Designing a nanobody against a 2'-5' RNA ligase

A surface that mixes aromatic rings with charged and hydroxyl-bearing side chains poses a chemical problem: a binder must cover the rings without leaving buried polar groups unpaired. The site considered here, on a 2'-5' RNA ligase from unclassified Candidatus Peregrinibacteria, is such a surface. All structures and changes in binding described are computed, not measured.

Target sequence: MQKEFCTISLRIPHNFVESTFICLLPSEEDAARLHRTFDALFSIHAFPYIKLPLHITLYFFPESTSKNNADAIGWIQRAGWANKGSIVASTQSVRCFQKNGRDFVYYLPVSSEAILRLHDDLFSKFKHVHADSFDFIPHLSLFYPVRDLTEEEMDSVQKIYKDMASMKFNRLALAVEKKNGTHFLHVQAL

Starting nanobody sequence: QVQLQESGGGLVQAGGSLRLSCAASGNIFGVFYMGWYRQAPGKERELVASIFRSGRTDYADSVKGRFTISRDNAKNTVYLQMNSLKPEDTAVYYCAAKKVDSPGALSSAGFFDDYWGQGTQVTVSS

Co-folded model of the target and the binder:
């Protein structure tokens, strides 16, 4: 991010780029359990950003294109037929990704062989379009903090999420990120 | 970290041509976008041309037909060919890149890292 003076001169046009991603969506029951945690988060860390809908990203396309979207929808339809039934993943203690030396996003790590296999298949199919420079870490993002959390705040966050032993994912979706939020281009039941 | 180095600026008479280069180095895996911006004194920085990994290009209306963006993937370099230059094209030209370099960025819009070069001066005399 540029320094504050450059920001003041920054009537610079935003280079918003619509992206798409293939994701798993939690069951309505598990989404509701996570939604009930938001009030407790607000009491611990004022005004975190919470990005909805809740999801696990399986594969990311930095640029949305008609071709990639069509190919992704085709993959989702085939995967839905091949992977009957919901995916249950175990969760682990809350962790944080860092960016520029600062807390960036707090997340629940998830563990599931089915999720890993879905990502591997997506990578094989789509690595020519885009491949990330980092390893795949299956996770559900919880909130983006306004500052680094203190040790006490982090202990409280761990207590909020300690009973999230597993989560059920029952839909595959292709989502597009637009300026006005996340929109679904396709949703497929498992 | 991505480093961007511009070159090719200078003084040229109206109607002339220049070719700007932007070499990307460092941890460039995951860069999906490179573009050229310009800023004239007292004015806001504006997009001139951009190129995506997909090959898609975008141009500002003021430069369409005169400027061409291209890239050499082997050299990790993006070029801006500027033809039929006008005094209004006088500005500092900046190279920019966008990269996905964190798993957290995959779940949120607009959290791509932006990297900027130091800029190169283009001056078009009448």
């Amino acid at each position: 991010m540029q320094k504050e003076f450059c920001t003041i001169s920054l009537r610079i046009p935003h280079n918003f780029v619509e992206s798409t991603f293939i994701c798993l969506l939690p069951s309505e029951e598990d989404a509701a359990r996570l939604h009930r945690t938001f009030d407790a988060l607000f009491s611990i860390h004022a005004f975190p950003y919470i990005k909805l809908p809740l999801h696990i990203t399986l594969y990311f396309f930095p640029e949305s294109t008609s071709k990639n979207n069509a190919d992704a929808i085709g993959w989702i339809q085939r995967a839905g037929w091949a992977n009957k039934g919901s995916i249950v993943a175990s969760t682990q203690s809350v962790r944080c990704f860092q960016k520029n030396g600062r807390d960036f996003v707090y997340y629940l790590p998830v563990s599931s062989e089915a999720i890993l296999r879905l990502h591997d298949d997506l990578f094989s199919k789509f690595k020519h379009v885009h491949a990330d420079s980092f390893d795949f870490i299956p996770h559900l993002s919880l909130f983006y903090p306004v500052r680094d959390l203190t040790e006490e705040e982090m202990d409280s966050v761990q207590k909020i999420y300690k009973d999230m032993a597993s989560m059920k994912f029952n839909r595959l979706a292709l989502a597009v990120e637009k300026k006005n939020g996340t929109h679904f281009l396709h949703v497929q039941a498992l | 970290q991505v480093q961007l180095q511009e070159s090719g600026g200078g003084l040229v008479q109206a109607g002339g041509s220049l070719r700007l280069s932007c070499a990307a180095s460092g941890n460039i895996f995951g860069v999906f976008y490179m573009g050229w911006y310009r800023q004239a004194p007292g004015k806001e920085r504006e997009l001139v041309a951009s190129i995506f990994r997909s090959g898609r290009t975008d141009y500002a209306d003021s430069v369409k037909g005169r400027f061409t963006i291209s890239r050499d993937n082997a050299k990790n370099t993006v070029y801006l060919q500027m033809n039929s230059l006008k005094p209004e094209d006088t500005a500092v030209y900046y190279c920019a890149a966008k990269k996905v370099d964190s798993p957290g960025a995959l779940s949120s819009a607009g959290f791509f890292d932006d990297y900027w070069g130091q800029g190169t001066q283009v001056t078009v005399s009448s």

Numbering is sequential along each chain and follows no antibody scheme. The nanobody engages the site through all three binding loops, chiefly CDR3, and each candidate is compared with the best design so far.

1. For the variant with tyrosine 33 to lysine in CDR1 and proline 103 to serine in CDR3, the predicted strength of binding shrinks sharply. Tyr33 only grazes the target's Asn15, whereas Pro103 rests against its Phe97 and Phe134. No reliable complex emerges, so the new contacts are unknown, and the starting design is kept.

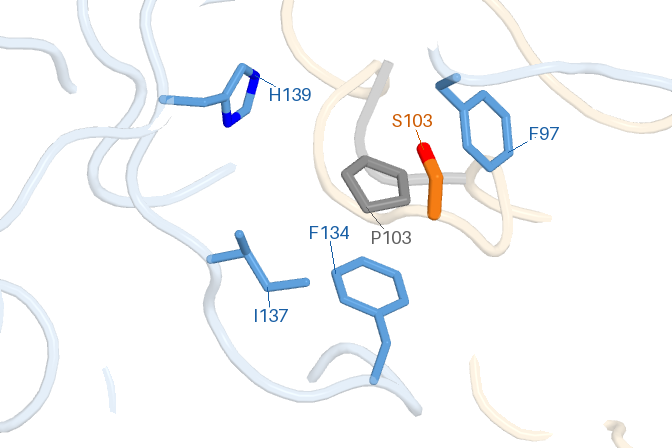
Proline 103 to serine near the target's Phe97 and Phe134, with the old side chain gray, the new one orange and target residues blue. Only one of the repeated predictions is pictured each time, with dashes for its possible hydrogen bonds; some don't hold up in repeat predictions, and the text doesn't count them.

2. If the binder takes on proline 103 to histidine and aspartate 113 to leucine, both in CDR3, its engagement will likely be greatly impaired. No dependable binding geometry is found. Histidine lacks proline's backbone constraint, and leucine cannot reproduce the salt bridge from Asp113 to the target's Lys99.

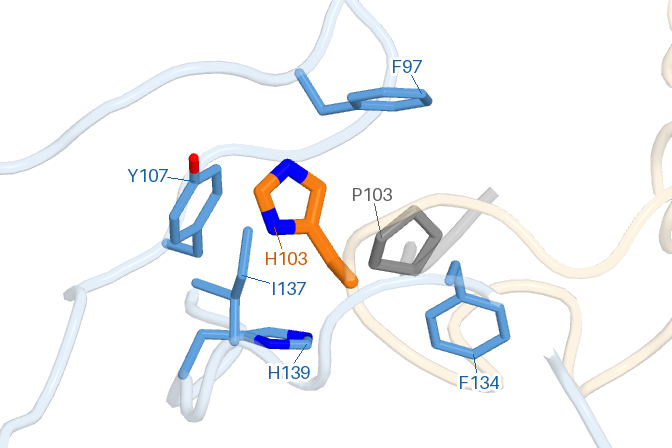
Proline 103 to histidine, with the target's Phe97, Phe134 and Ile137.

3. The predicted outcome of valine 100 to histidine, leucine 106 to aspartate and serine 108 to tryptophan, all in CDR3, is an improvement. The binder shifts. His100 keeps only Phe60 of valine's four target neighbours but hydrogen-bonds to Asp132. Asp106 trades leucine's contacts with the target's Phe60 and Phe134 for hydrogen bonds to His139, Ser141 and Tyr144, donors well suited to a carboxylate. Trp108 lies against that tyrosine without serine's hydrogen bond. All three substitutions are carried forward.

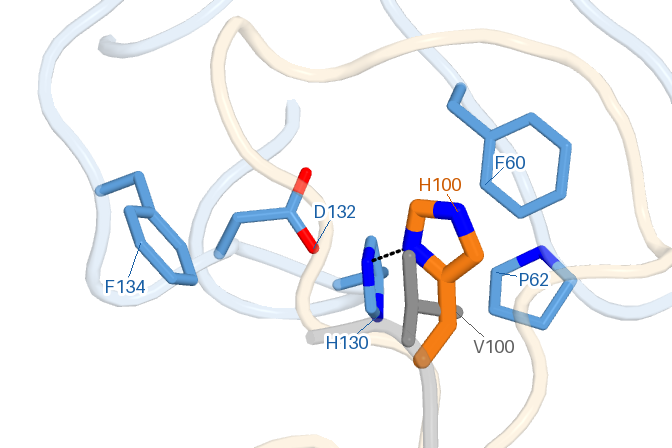
Valine 100 to histidine, with the target's Phe60, His130 and Asp132.

4. With phenylalanine 52 to leucine in CDR2, and phenylalanine 111 to leucine and aspartate 113 to asparagine in CDR3, the modelled hold on the target loosens greatly. Leu52 still meets the target's Val17 and Glu63, while Leu111 keeps Phe104, loses Val105 and gains a backbone hydrogen bond to Lys99. Asn113 reduces the salt bridge with that lysine to a hydrogen bond, suggesting that charge matters here.

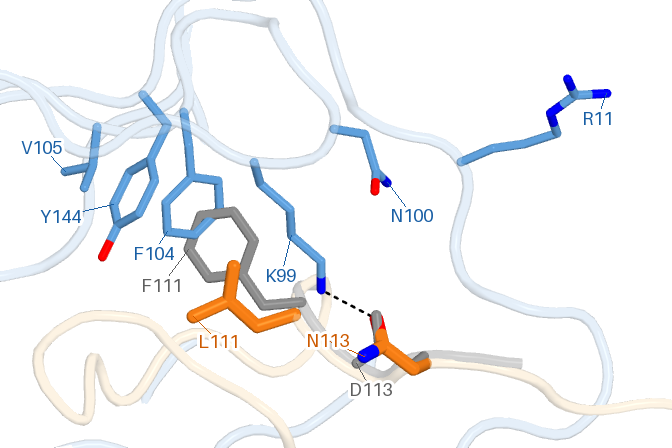
Phenylalanine 111 to leucine and aspartate 113 to asparagine, with the target's Lys99, Phe104 and Val105.

5. If lysine 98, aspartate 101 and aspartate 113 in CDR3 are all changed to arginine, binding is expected to weaken severely. Beforehand, Lys98 touches the target's Asn15, and Asp101 hydrogen-bonds to its Ser133, despite the like charge of Asp132 nearby. No credible complex results; Arg113 may repel the target lysine that aspartate attracts.

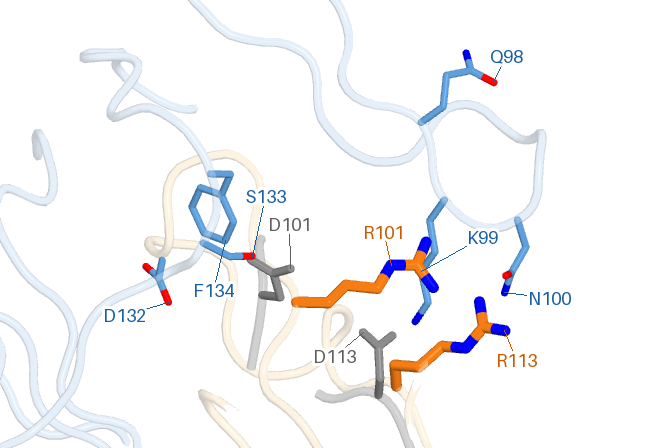
Aspartates 101 and 113 to arginine, with the target's Lys99, Asp132 and Ser133.

6. Once phenylalanine 32 to isoleucine in CDR1, with serine 102 to aspartate and aspartate 113 to alanine in CDR3, is adopted, the binder is predicted to bind far more loosely. Its placement becomes uncertain. The substitutions remove a ring from the target's Pro62, add negative charge near its Asp132 and abolish the Lys99 salt bridge; any could contribute.

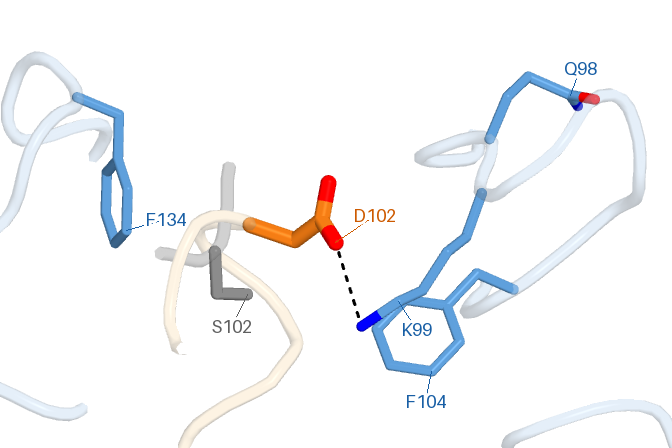
Serine 102 to aspartate, with the target's Lys99, Phe104 and Phe134.

7. For the variant with phenylalanine 29 to asparagine in CDR1, arginine 53 to lysine in CDR2 and alanine 105 to glycine in CDR3, predicted binding strength grows. Asn29 replaces packing against the target's Ala131 with a hydrogen bond to its backbone, and Lys53 bonds to the backbone of Val129, which arginine merely skims. Gly105 makes little contact but may free its neighbour, Gly104, which now pairs backbone to backbone with the target's Ile137. This becomes the best design so far.

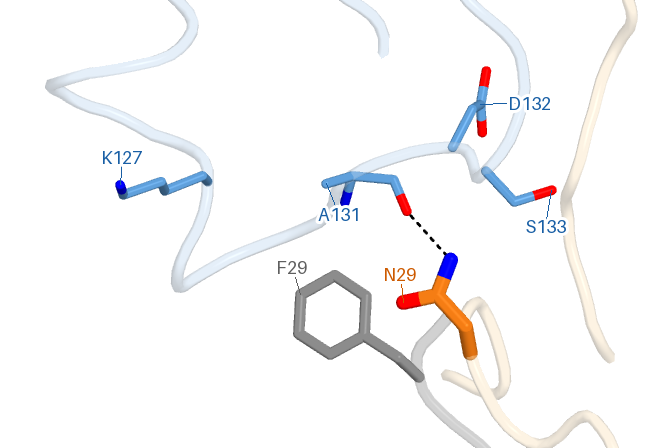
Phenylalanine 29 to asparagine, with the target's Ala131, Asp132 and Ser133.

8. If the binder takes on serine 102 to leucine, glycine 110 to tyrosine and phenylalanine 111 to methionine in CDR3, its engagement will likely be impaired. Leu102 gains contact with the target's Lys99 and Phe104, but Met111 loses phenylalanine's grip on both, and Tyr110 adds little. The binder shifts, and its Tyr33 loses a hydrogen bond to the target's Asn15.

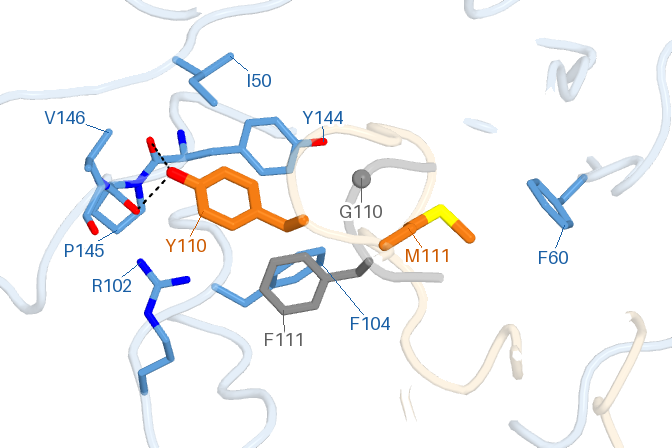
Glycine 110 to tyrosine and phenylalanine 111 to methionine, with the target's Ile50, Phe104 and Tyr144.

9. The computed outcome of alanine 96 to proline, aspartate 101 to serine and aspartate 114 to glutamate in CDR3 is a large loss. Pro96 and Glu114 both forfeit their predecessors' contact with the target's Ile12. Ser101 escapes the like charge of the target's Asp132 and bonds to Lys99, but gives up the hydrogen bonds to Ser133, which may be worth more.

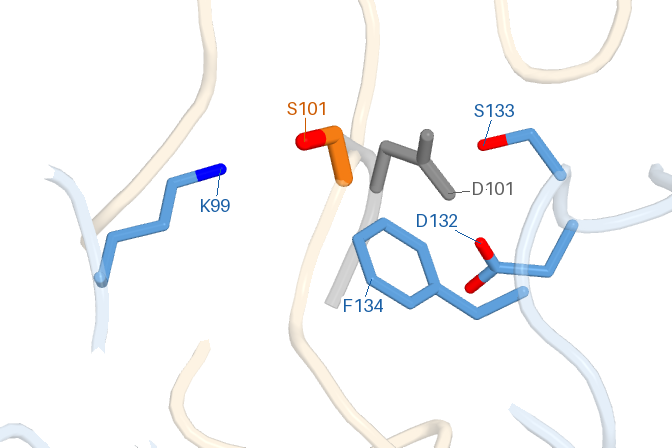
Aspartate 101 to serine, with the target's Lys99, Asp132 and Ser133.

10. With asparagine 29 to aspartate, serine 102 to aspartate and proline 103 to alanine, the predicted hold loosens drastically. No trustworthy arrangement is found. Aspartate cannot donate asparagine's side-chain hydrogen bond to the target's Ala131, both new charges would lie near its Asp132, and alanine offers less surface to the phenylalanines around Pro103.

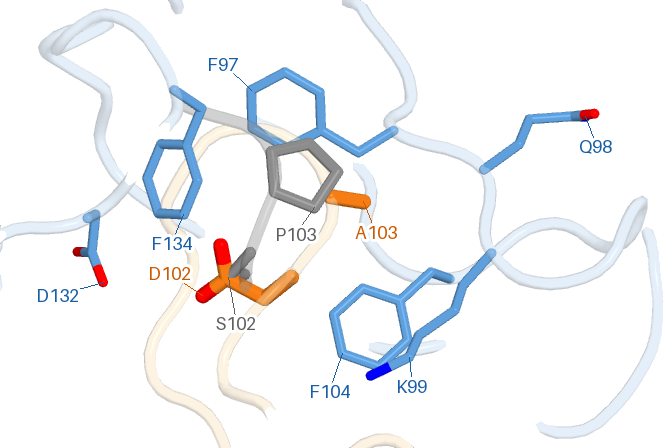
Proline 103 to alanine and serine 102 to aspartate, with the target's Phe97, Asp132 and Phe134.

11. If tryptophan 108 to glycine and aspartate 114 to glutamate are introduced, binding is expected to improve. Glycine surrenders tryptophan's packing against the target's Ile50, Leu52 and Tyr144, but the binder's Ala109 takes over the last two. Ser107 exchanges hydrogen bonds to the target's His55 and Thr57 for contact with Phe60, and Glu114 moves from Ile12 to Ile8. Although His100 loses its bond to the target's Asp132, removing bulk may let the loop settle better. Both substitutions are retained.

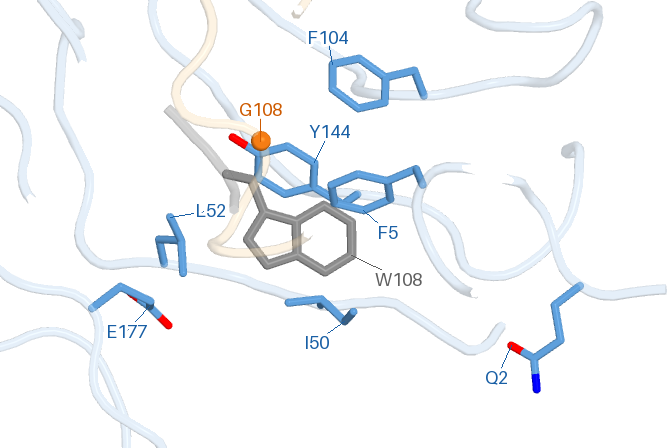
Tryptophan 108 to glycine, with the target's Ile50, Leu52 and Tyr144.

12. Once asparagine 29 to serine and glycine 108 to tryptophan are adopted, the modelled binder binds much more loosely. Ser29 bonds to the target's Ala131 backbone, which asparagine now only brushes. Trp108 recovers its hydrophobic partners, but Ala109 leaves the target's Leu52 and Tyr144, and Ser107 leaves Phe60 for its former hydrogen bonds. The loop's fit may outweigh the ring's contacts.

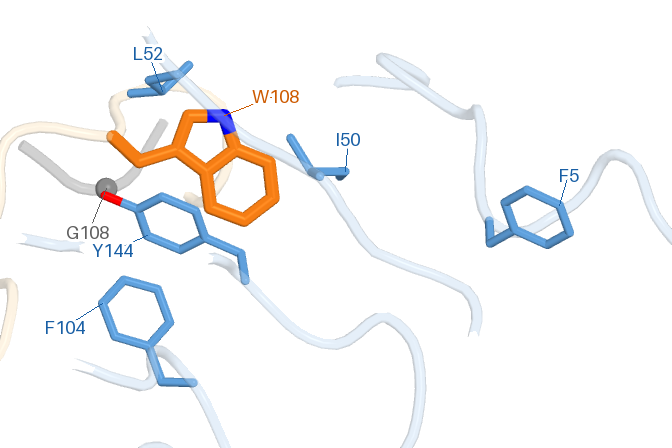
Glycine 108 to tryptophan, with the target's Ile50, Leu52 and Tyr144.

13. For the variant with aspartate 101 to serine, serine 102 to leucine and glycine 108 to tryptophan, predicted binding strength falls steeply. Ser101 bonds to the target's Lys99 but abandons Ser133, and Leu102 touches only Phe104, as serine already does. Trp108 packs widely, yet the binder shifts and its Lys53 loses the target's Val129 backbone.

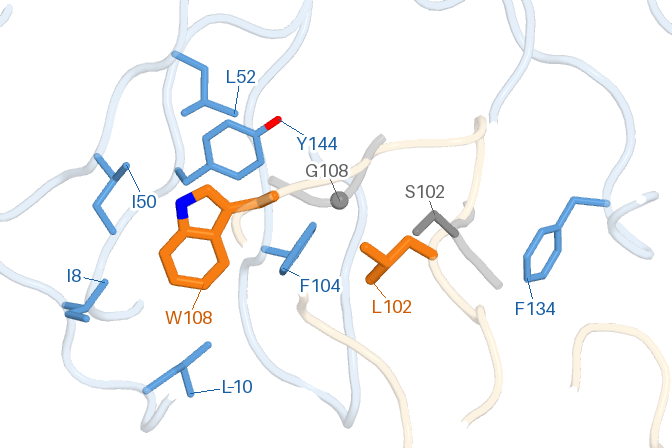
Glycine 108 to tryptophan and serine 102 to leucine, with the target's Ile50, Leu52 and Phe104.

14. If the binder takes on proline 103 to valine and glutamate 114 to glutamine, its engagement will likely suffer badly. Pro103 nestles among the target's Phe97, Lys99, Phe104 and Phe134, while Glu114 touches Ile8. The complex cannot be modelled with confidence although valine is nonpolar and similar in size, hinting that proline's ring shapes the loop.

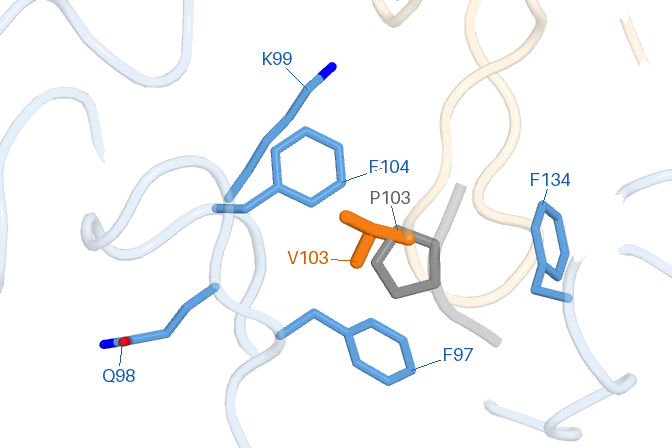
Proline 103 to valine, with the target's Phe97, Phe104 and Phe134.

15. The predicted outcome of tyrosine 33 to arginine, serine 102 to leucine and glycine 108 to tryptophan is a heavy loss. Arg33 still bonds to the target's Asn15, now through its backbone; Leu102 adds Lys99, and Trp108 covers Ile50, Leu52 and Tyr144. Elsewhere the binder's Phe32, His100 and Asp106 each lose a packing partner, perhaps offsetting these gains.

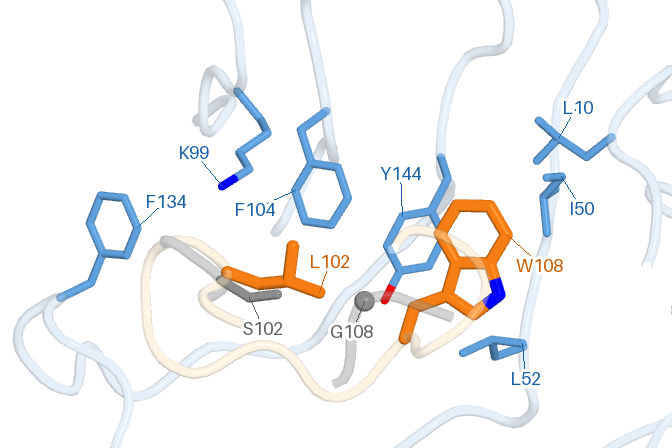
Serine 102 to leucine and glycine 108 to tryptophan, with the target's Leu52, Lys99 and Tyr144.

16. With asparagine 29 to serine, glycine 108 to tryptophan and glycine 110 to tyrosine, the computed hold loosens greatly. Ser29 bonds to the target's Ala131, Trp108 meets Ile50, Phe104 and Tyr144, and Tyr110 reaches Pro13 and Phe16. The binder's Ser107 and Ala109 again lose their packing on Phe60, Leu52 and Tyr144, suggesting that bulk displaces the loop.

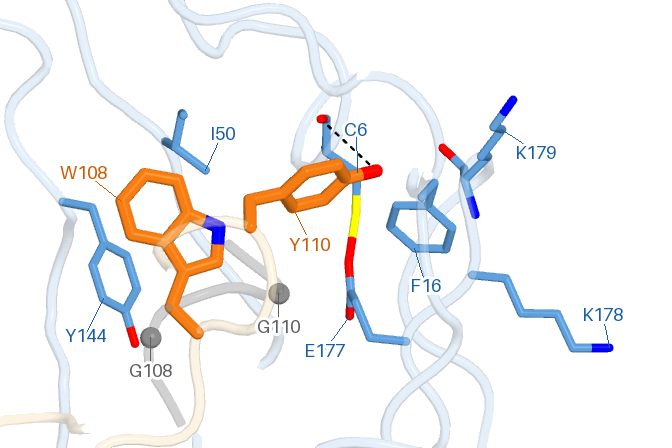
Glycines 108 and 110 to tryptophan and tyrosine respectively, with the target's Phe16, Ile50 and Tyr144.

The best design overall is candidate 11, which builds on candidates 3 and 7. It has a confidently modelled interface and is predicted to bind far better than the starting nanobody.

Final sequence: QVQLQESGGGLVQAGGSLRLSCAASGNINGVFYMGWYRQAPGKERELVASIFKSGRTDYADSVKGRFTISRDNAKNTVYLQMNSLKPEDTAVYYCAAKKHDSPGGDSGAGFFDEYWGQGTQVTVSS

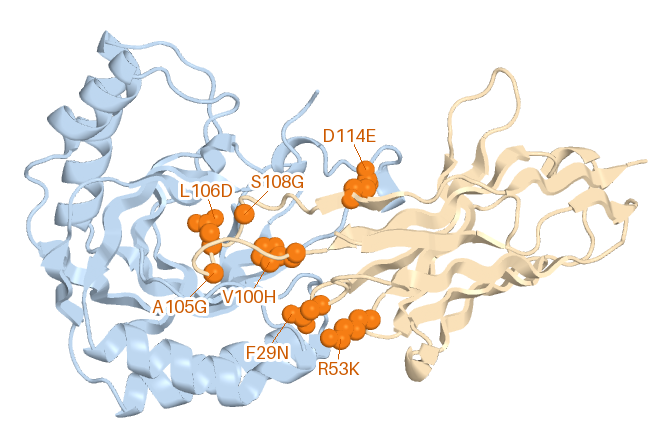
The final complex, with the target pale blue, the binder pale orange and side chains that differ from the start as orange spheres.

Because substitutions always come in groups, what each position needs remains an inference. The predictions favor a rigid proline at binder position 103 among the target's phenylalanines, and three aspartates: Asp101 facing Ser133, Asp106 facing His139, Ser141 and Tyr144, and Asp113 paired with Lys99. The binder's Phe32, Phe52 and Phe112 cover the target's Val17, and Phe111 meets Phe5 and Ile50. Polar support comes from Tyr33 to the target's Asn15, Lys53 to the Val129 backbone, and Ser54 and Arg56 to Glu63.

The predictions also favor small residues at binder positions 102, 105, 108 and 110. They argue against replacing Pro103, removing the charge at 101 or 113, or adding an acid at 102. Tryptophan at 108 accompanies an early gain, but every candidate that restores it in place of glycine fares much worse, so its extensive contacts appear less useful than room for the loop to settle.